User: The target is the ubiquinol-cytochrome c chaperone from Pseudomonadota, possibly just one domain of it.

Target sequence: MVFPFGRRRPSPGRVLLDRLHADIVGAVRQPEFYLAYGVPDTFEGRFEMLALQAGLVLRRFNAAAPPGPDVAQDLVDTIFAHLDADLREAGVGDITVPKRMKRLCEAFLGRSAAYDAALKQGHAALVDALARNVYGGQAPGSGAVRLAGYVEATDAALDAVPLEGCLAAPLPFPDPRSIPLRTAP

Starting binder: PRYRIRVLKFLARYVENDEDMERFIRIATEVLKDLGDDEEETLKENTTPEEFELYLKVKRKMEARQ

Here is the predicted structure of the unmutated complex.
């Protein structure tokens, strides 16, 4: 028997990882973020949303019992493989792709740490982190406040579903239109 | 979290010069500050010997920079 793949089969399959990635990209591509939320409709803005949304999923999976942390690691590989492919399909030259990927990896790590810390500190810290990272500003606008509400709702939704449910069904990203606009008391 | 080590491994693939190495060390220092003592054994079990050696090099530089 030259088929030693038993160990590899307990890992999430490629089909699962592709579906998780597609769920995350689907959430990132929701038009409401680039309209009413005011996220810049640029590669950089879309990357910031990818880092944010993927970060929430990775945070959830890494905190779960096995196989959660293994899925998180494999999902990282999947995300970055697609990002590399996306740059090349967009016509980024072969010698430029490594420079871009270096910056994207650096940013992803920084965002992961920043949002994890902000979620622990609370709503105001989250608004500030989002304003800085997604909107490029020091003074948060109403978009950053609404996005913070979306992030909190997403974190809660991911926590409410058992790991098995996250692996067996679409990830429970809320509809961005369901998040209240900031209103006066 | 262990997945951040996976991203750090990805970033290491793109280090090509001294400037890249200095940036890598800075970022790795930030990532490693989030790990607890118990996570070092977990990290060793979930990385290659080369990856774990990189971690040890960064950790030693962090301790030297007190």
């Amino acid at each position: 028997m030259v088929f030693p793949f038993g160990r590899r089969r307990p890992s999430p399959g490629r089909v699962l990882l592709d579906r998780l990635h597609a769920d995350i990209v689907g959430a990132v591509r929701q038009p409401e973020f680039y309209l009413a939320y005011g996220v810049p409709d640029t590669f950089e803005g879309r990357f910031e949303m990818l880092a944010l949304q993927a970060g929430l999923v990775l945070r959830r999976f890494n905190a779960a019992a096995p196989p959660g942390p293994d899925v998180a690691q494999d999902l990282v590989d999947t995300i970055f493989a697609h990002l590399d492919a996306d740059l090349r399909e967009a016509g980024v030259g072969d010698i430029t792709v490594p420079k871009r990927m270096k910056r994207l990896c650096e940013a992803f790590l920084g965002r992961s740490a920043a949002y994890d810390a902000a979620l622990k500190q609370g709503h105001a810290a989250l608004v500030d982190a989002l304003a800085r990272n997604v909107y490029g500003g020091q003074a948060p606008g109403s978009g950053a406040v609404r996005l913070a509400g979306y992030v909190e709702a997403t974190d809660a939704a991911l926590d409410a579903v058992p790991l098995e449910g996250c692996l067996a069904a679409p990830l429970p990203f809320p509809d961005p239109r369901s998040i209240p606009l900031r209103t006066a008391p | 979290p262990r997945y951040r080590i996976r991203v750090l491994k990805f970033l290491a693939r793109y280090v090509e010069n001294d400037e890249d190495m200095e940036r890598f060390i800075r970022i790795a220092t930030e990532v490693l500050k989030d790990l607890g003592d118990d996570e070092e054994e977990t990290l060793k079990e979930n990385t290659t010997p080369e990856e774990f050696e990189l971690y040890l090099k960064v950790k030693r530089k962090m301790e030297a920079r007190q």

Model: All structures and binding outcomes here come from computed models of the complex, not from measurements.

User: Does Y3R make the binder bind the target better?

Model: No, it is predicted to bind far worse. Tyr3, in the binder's first helix, nestles against the target's Leu58, Asn62, Ala72 and Val76 and hydrogen-bonds to Ser112. With arginine there, the binder cannot be placed reliably. This largely nonpolar site probably suits a ring better than a flexible, charged chain.

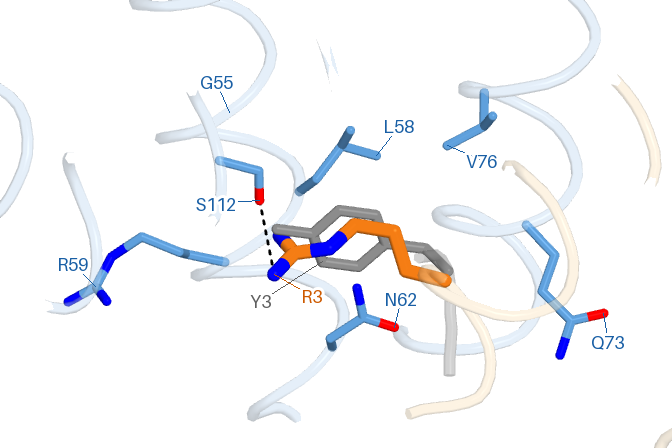
Y3R near target Leu58, Asn62, Val76 and Ser112, with the old side chain gray, the new one orange and target residues blue. Only one of the repeated predictions is pictured each time, with dashes for its possible hydrogen bonds; the description keeps to bonds found in a majority of the models.

User: Does the variant with V7K and D34T retain less affinity than the incumbent?

Model: Yes, far less in the prediction, with no dependable binding arrangement. Binder Val7 fills a hydrophobic patch formed by target Val76, Phe80, Cys105, Phe108 and Leu109, whereas Asp34, in the binder's second helix, makes no lasting contact. Burying lysine's charge is the likelier problem, although neither mutation is tested alone.

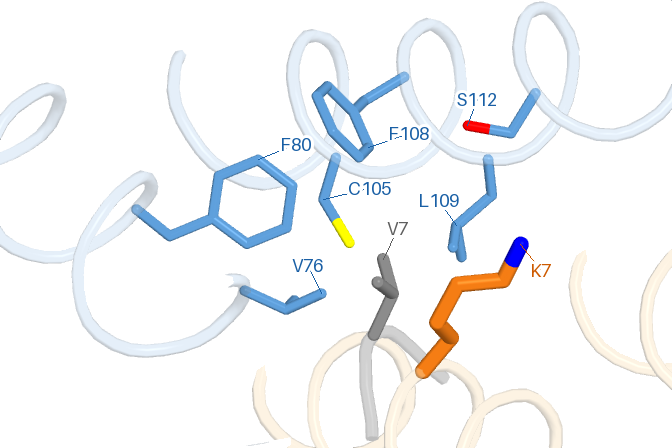
V7K among target Val76, Phe80, Cys105, Phe108 and Leu109.

User: Should I prioritize R2H when choosing which binders to make?

Model: Yes, predicted binding rises, and this variant becomes the incumbent. In the binder's opening loop, Arg2 touches target Pro69 and has a backbone hydrogen bond with Asn62. His2 instead rests against target Asn62 and has a backbone hydrogen bond with Gln73. Binder Tyr3 gains a backbone bond with target Asn62 and packing against Ser112, while binder Arg4 loses its hydrogen bonds to that serine. The benefit may come from seating Tyr3 better.

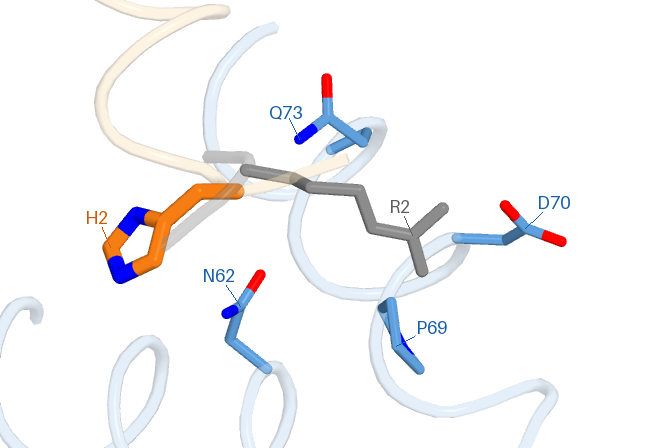
R2H beside target Asn62, Pro69 and Gln73.

User: Do Y3E and L8I together improve binding?

Model: No, modelled binding falls sharply, and no trustworthy pose emerges. Glutamate replaces the binder's Tyr3 ring with a charge near target Leu58 and Val76, while isoleucine reshapes binder Leu8, which touches target Leu109. Given Y3R, losing the tyrosine could be explanation enough, but L8I's share is unknown.

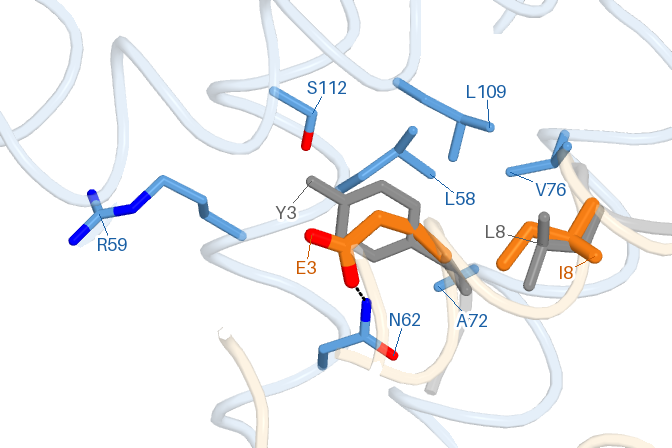
Y3E and L8I with target Leu58, Asn62, Val76 and Leu109.

User: Does the L8K variant retain less affinity than the incumbent?

Model: Yes, it is expected to retain far less. Leu8, on the binder's first helix, makes a nonpolar contact with target Leu109, and with lysine the binder's placement becomes uncertain. A charge seems unwelcome even at the edge of the hydrophobic patch.

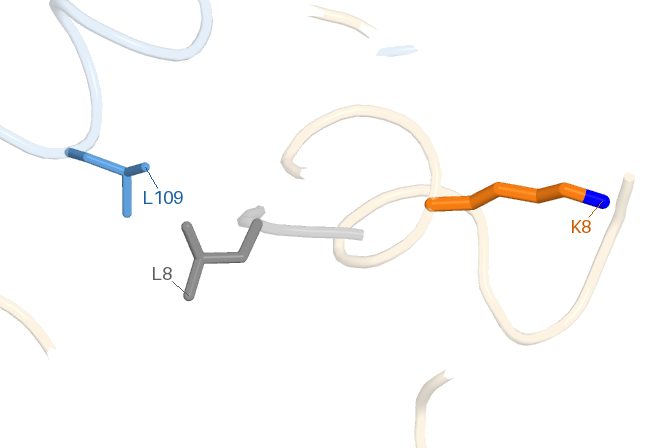
L8K, laid onto the incumbent's pose, beside target Leu109.

User: Should I prioritize Y3N?

Model: No, predicted binding drops steeply, leaving no convincing pose. Asparagine is neutral, so charge alone cannot explain the losses at binder position 3. It is probably too small and polar to cover target Leu58, Ala72 and Val76, and too short to reach Ser112 as tyrosine does.

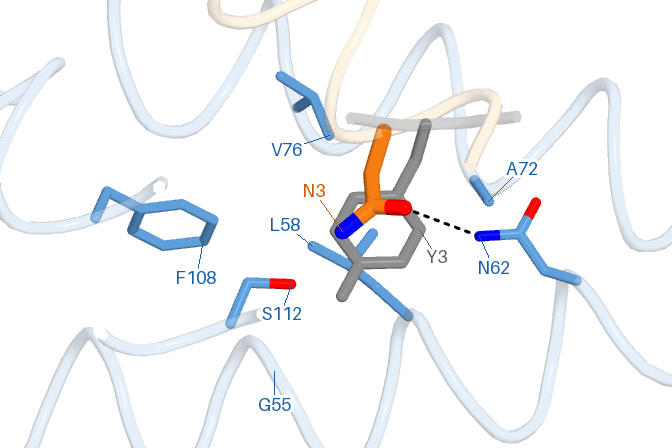
Y3N amid target Leu58, Ala72, Val76 and Ser112.

User: Does L11Y make the binder bind better?

Model: Yes, computed binding goes up, and L11Y joins R2H in the incumbent. At this first-helix position, tyrosine keeps leucine's contacts with target Lys102, Cys105 and Glu106 and adds a hydrogen bond to Glu106. Binder Tyr14 also gains a backbone hydrogen bond with target Lys102, and binder Val31 meets target Leu109, though binder Phe10 loses target Val76. A ring tipped with a hydroxyl plausibly suits this border between nonpolar and charged surface.

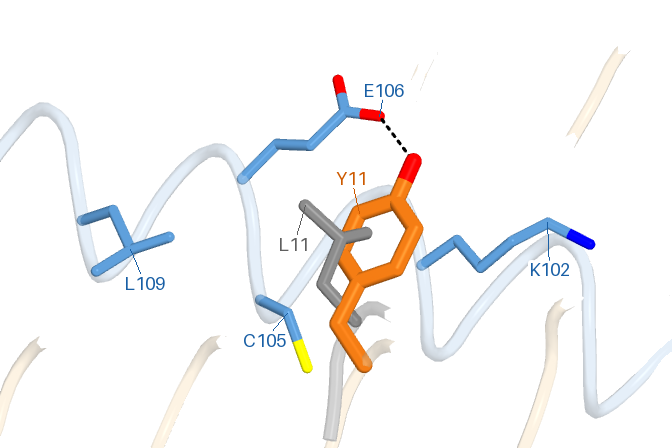
L11Y with target Lys102, Cys105 and Glu106.

User: Does the R6L variant hold less affinity than the incumbent?

Model: Yes, it is predicted to hold less. Arg6, on the binder's first helix, lies along target Gln73 and Val76 and forms a salt bridge with Asp77. Leucine keeps the first two partners but loses the aspartate, which suggests that the charge pair matters.

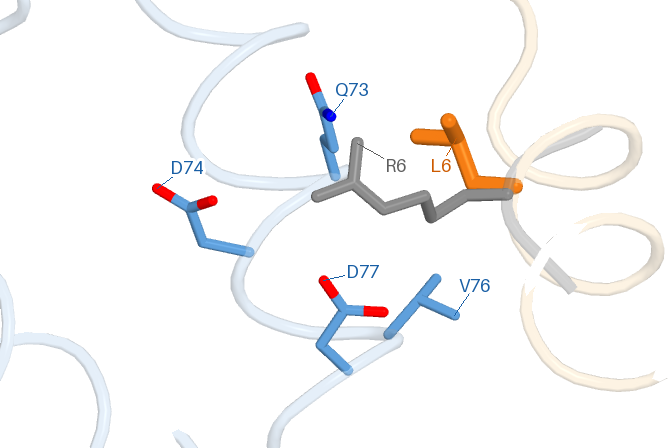
R6L facing target Gln73, Val76 and Asp77.

User: Should I prioritize the variant combining Y3L and R6H?

Model: No, deprioritize it; modelled binding falls. Of the tyrosine's target partners, binder Leu3 keeps only Leu58. Binder His6 still touches target Gln73 and Val76 but lacks the Asp77 salt bridge, and the binder's opening loop loses contacts too. Either mutation could contribute. Unlike the charged or polar replacements for Tyr3, this one retains a pose, hinting that nonpolar character helps there.

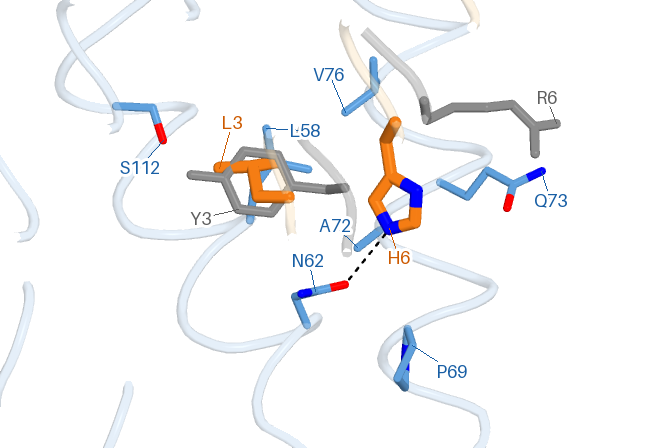
Y3L and R6H near target Leu58, Asn62, Gln73 and Val76.

User: Do F10V and T47L together make the binder bind better?

Model: Yes, predicted binding rises greatly, and both are carried forward. In the binder's first helix, Phe10 lies against target Asp77, Phe80 and Ala81, whereas Val10 meets target Phe80 and Cys105. The smaller side chain may fit the hydrophobic patch more comfortably. Binder position 47, in a loop, has no persistent target contact before or after, but the gain cannot be assigned to either mutation alone.

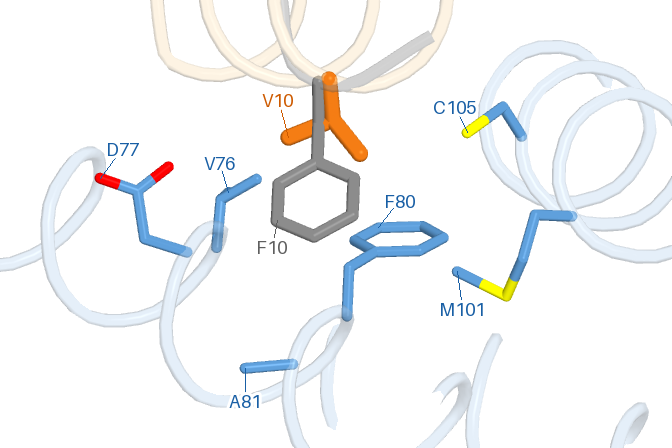
F10V among target Asp77, Phe80, Ala81 and Cys105.

User: Does the variant with E16Q and I27V retain less affinity than the incumbent?

Model: No, computed affinity is about the same, so the incumbent stays. Binder loop residue 16 still touches target Pro98, and residue 27, in the binder's second helix, still touches target Glu106. These contacts appear to need neither glutamate's charge nor isoleucine's extra carbon.

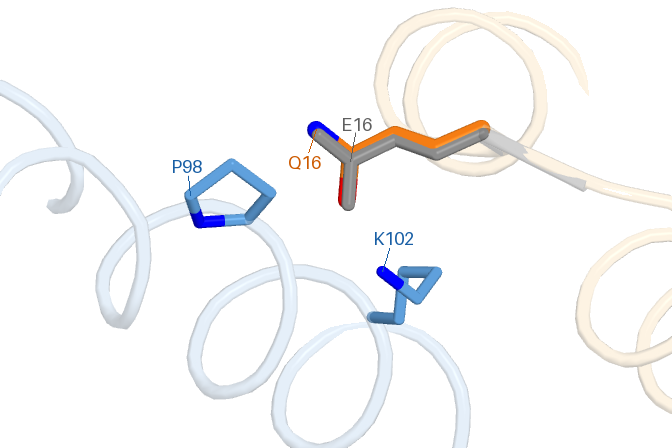
E16Q near target Pro98 and Lys102.

User: Is V10I worth prioritizing?

Model: Not particularly; predicted binding is essentially unchanged, and the binder keeps Val10. Isoleucine holds on to target Phe80 and trades Cys105 for Val76. Either branched, nonpolar side chain seems to serve.

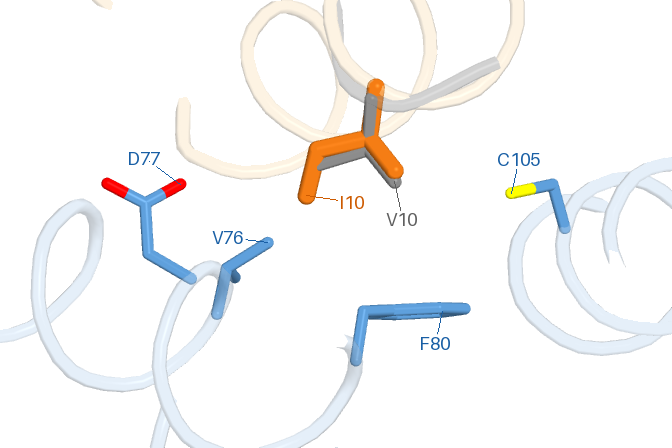
V10I with target Val76, Phe80 and Cys105.

User: Does R23Y improve binding?

Model: No, modelled binding stays about the same, and the mutation is not kept. Arg23, in the binder's second helix, forms a salt bridge with target Glu106 but sits near the like charge of target Arg103. Tyrosine removes that repulsion and hydrogen-bonds to Glu106, but the salt bridge goes, and binder Tyr11 loses its hold on the same glutamate. The gains and losses may cancel.

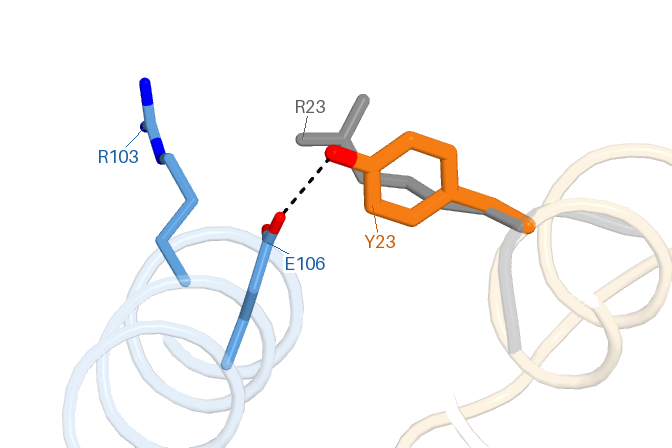
R23Y beside target Arg103 and Glu106.

User: Does the Y14E variant retain less affinity than the incumbent?

Model: Yes, far less is predicted, and the complex has no reliable arrangement. Tyr14, at the end of the binder's first helix, covers target Pro98, Met101 and Lys102 and hydrogen-bonds to Asp84. Glutamate probably gives up nonpolar packing while bringing a negative charge toward that aspartate.

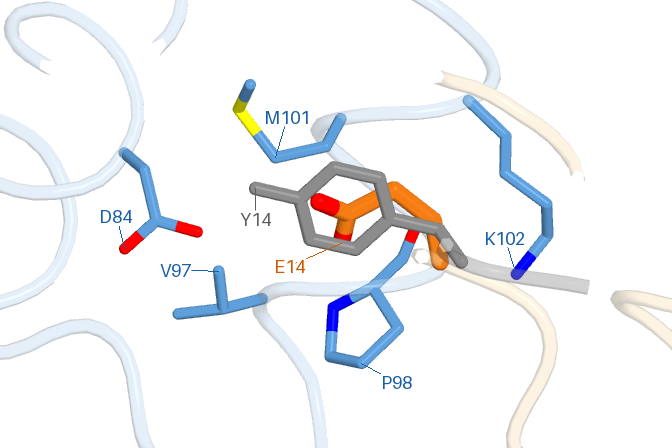
Y14E, laid onto the incumbent's pose, near target Asp84, Pro98, Met101 and Lys102.

User: Should I prioritize V7M together with V31M?

Model: No, expected binding falls. Binder Met7 keeps target Val76, Phe108 and Leu109 but loses Phe80 and Cys105. Met31, in the binder's second helix, only grazes target Leu109, where valine sits snugly, and binder Leu8 loses that residue too. New polar contacts elsewhere, including a salt bridge from binder Glu16 to target Lys102, do not make up the difference. Long side chains may disturb the close fit, though the two effects are not separated.

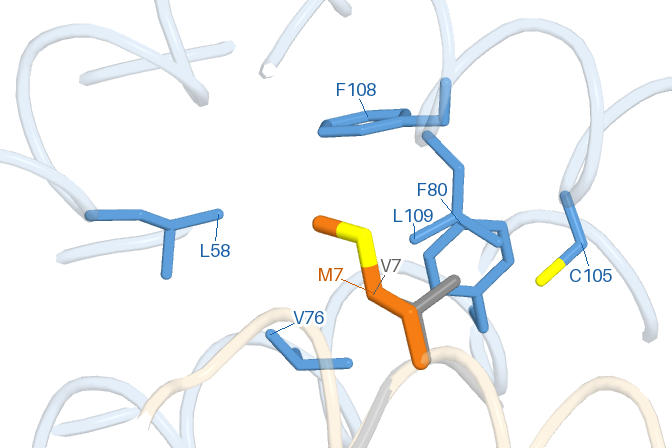
V7M amid target Val76, Phe80, Cys105, Phe108 and Leu109.

User: Does A64E make the binder bind better?

Model: No, predicted binding stays about the same, as does the incumbent. Position 64 lies in the binder's fourth helix, where neither alanine nor glutamate makes sustained contact with the target, so the added charge presumably has little to act on.

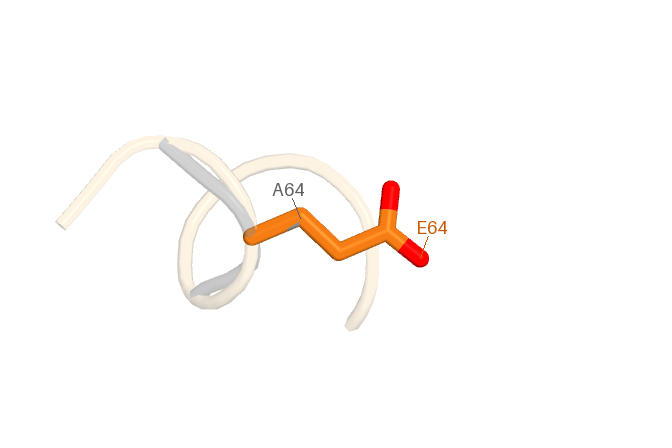
A64E, with no target residue close enough to draw.

User: Does the Y14L variant retain less affinity than the incumbent?

Model: No, it retains about the same in the model, and the binder keeps Tyr14. Leucine loses the hydrogen bond to target Asp84 but preserves the packing against Pro98, Met101 and Lys102, along with the backbone bond to that lysine. Set beside Y14E, this suggests that nonpolar bulk matters more here than the hydroxyl.

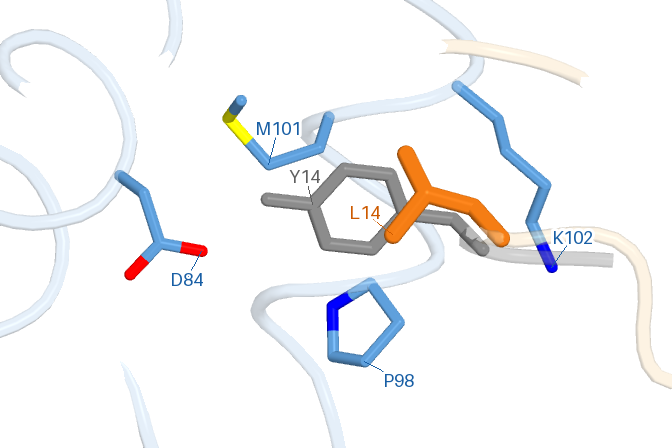
Y14L with target Asp84, Pro98, Met101 and Lys102.

User: Should I prioritize V15W?

Model: No, deprioritize it; computed binding falls. Val15, in the loop after the binder's first helix, only brushes target Lys102, and tryptophan finds no stable partner. Binder Glu16 gains a salt bridge with target Lys102, and binder Arg4 gains contact with target Ala113, so the contacts do not readily explain the decline.

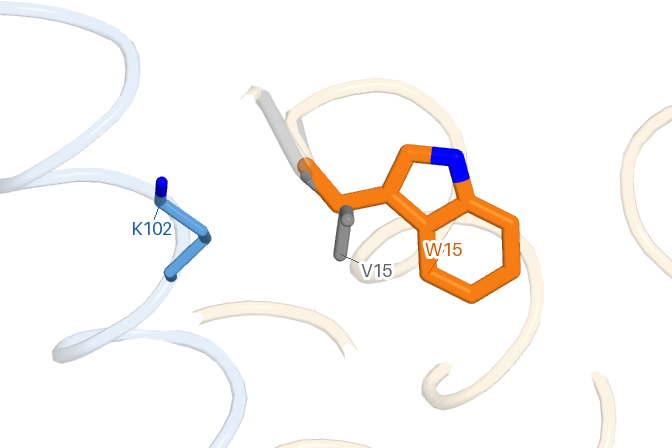
V15W near target Lys102.

User: Which design is best overall?

Model: The incumbent carrying R2H, F10V, L11Y and T47L, which is predicted to bind far better than the start, with a confidently modelled interface.

Its sequence: PHYRIRVLKVYARYVENDEDMERFIRIATEVLKDLGDDEEETLKENLTPEEFELYLKVKRKMEARQ

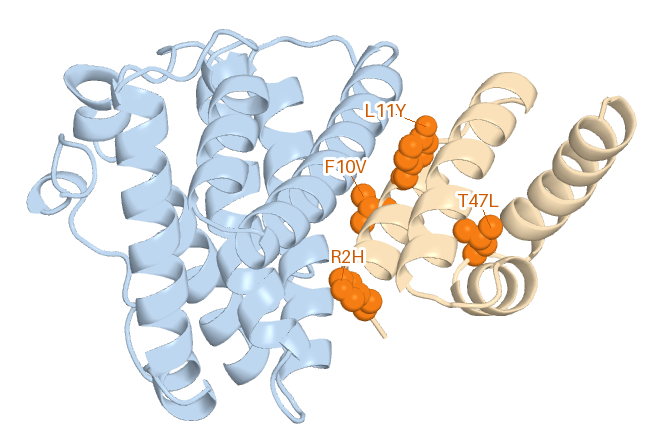
The whole final complex, with the target pale blue, the binder pale orange and side chains that differ from the start as orange spheres.

User: What does this target want from a binder?

Model: The predictions favor a first helix that lays a close-fitting, mostly nonpolar face on the target. Binder position 3 prefers tyrosine, which covers target Leu58, Ala72 and Val76 while reaching Ser112. Binder Val7, Leu8 and a valine or isoleucine at 10 suit the patch around target Phe80, Cys105 and Leu109. Binder position 14 takes tyrosine or leucine against target Pro98 and Met101.

Around that core, the models favor matched polar partners: binder His2 by target Asn62, binder Arg6 paired with target Asp77, and binder Tyr11 bonded to target Glu106. The mutations tried at binder positions 16, 23, 27 and 64 make little predicted difference, and the contribution of binder Leu47 remains unresolved.

The predictions argue against charges at binder positions 3, 8 and 14, and probably 7, as well as a small polar residue at 3, loss of the Arg6 salt bridge, paired methionines at 7 and 31, and tryptophan at 15.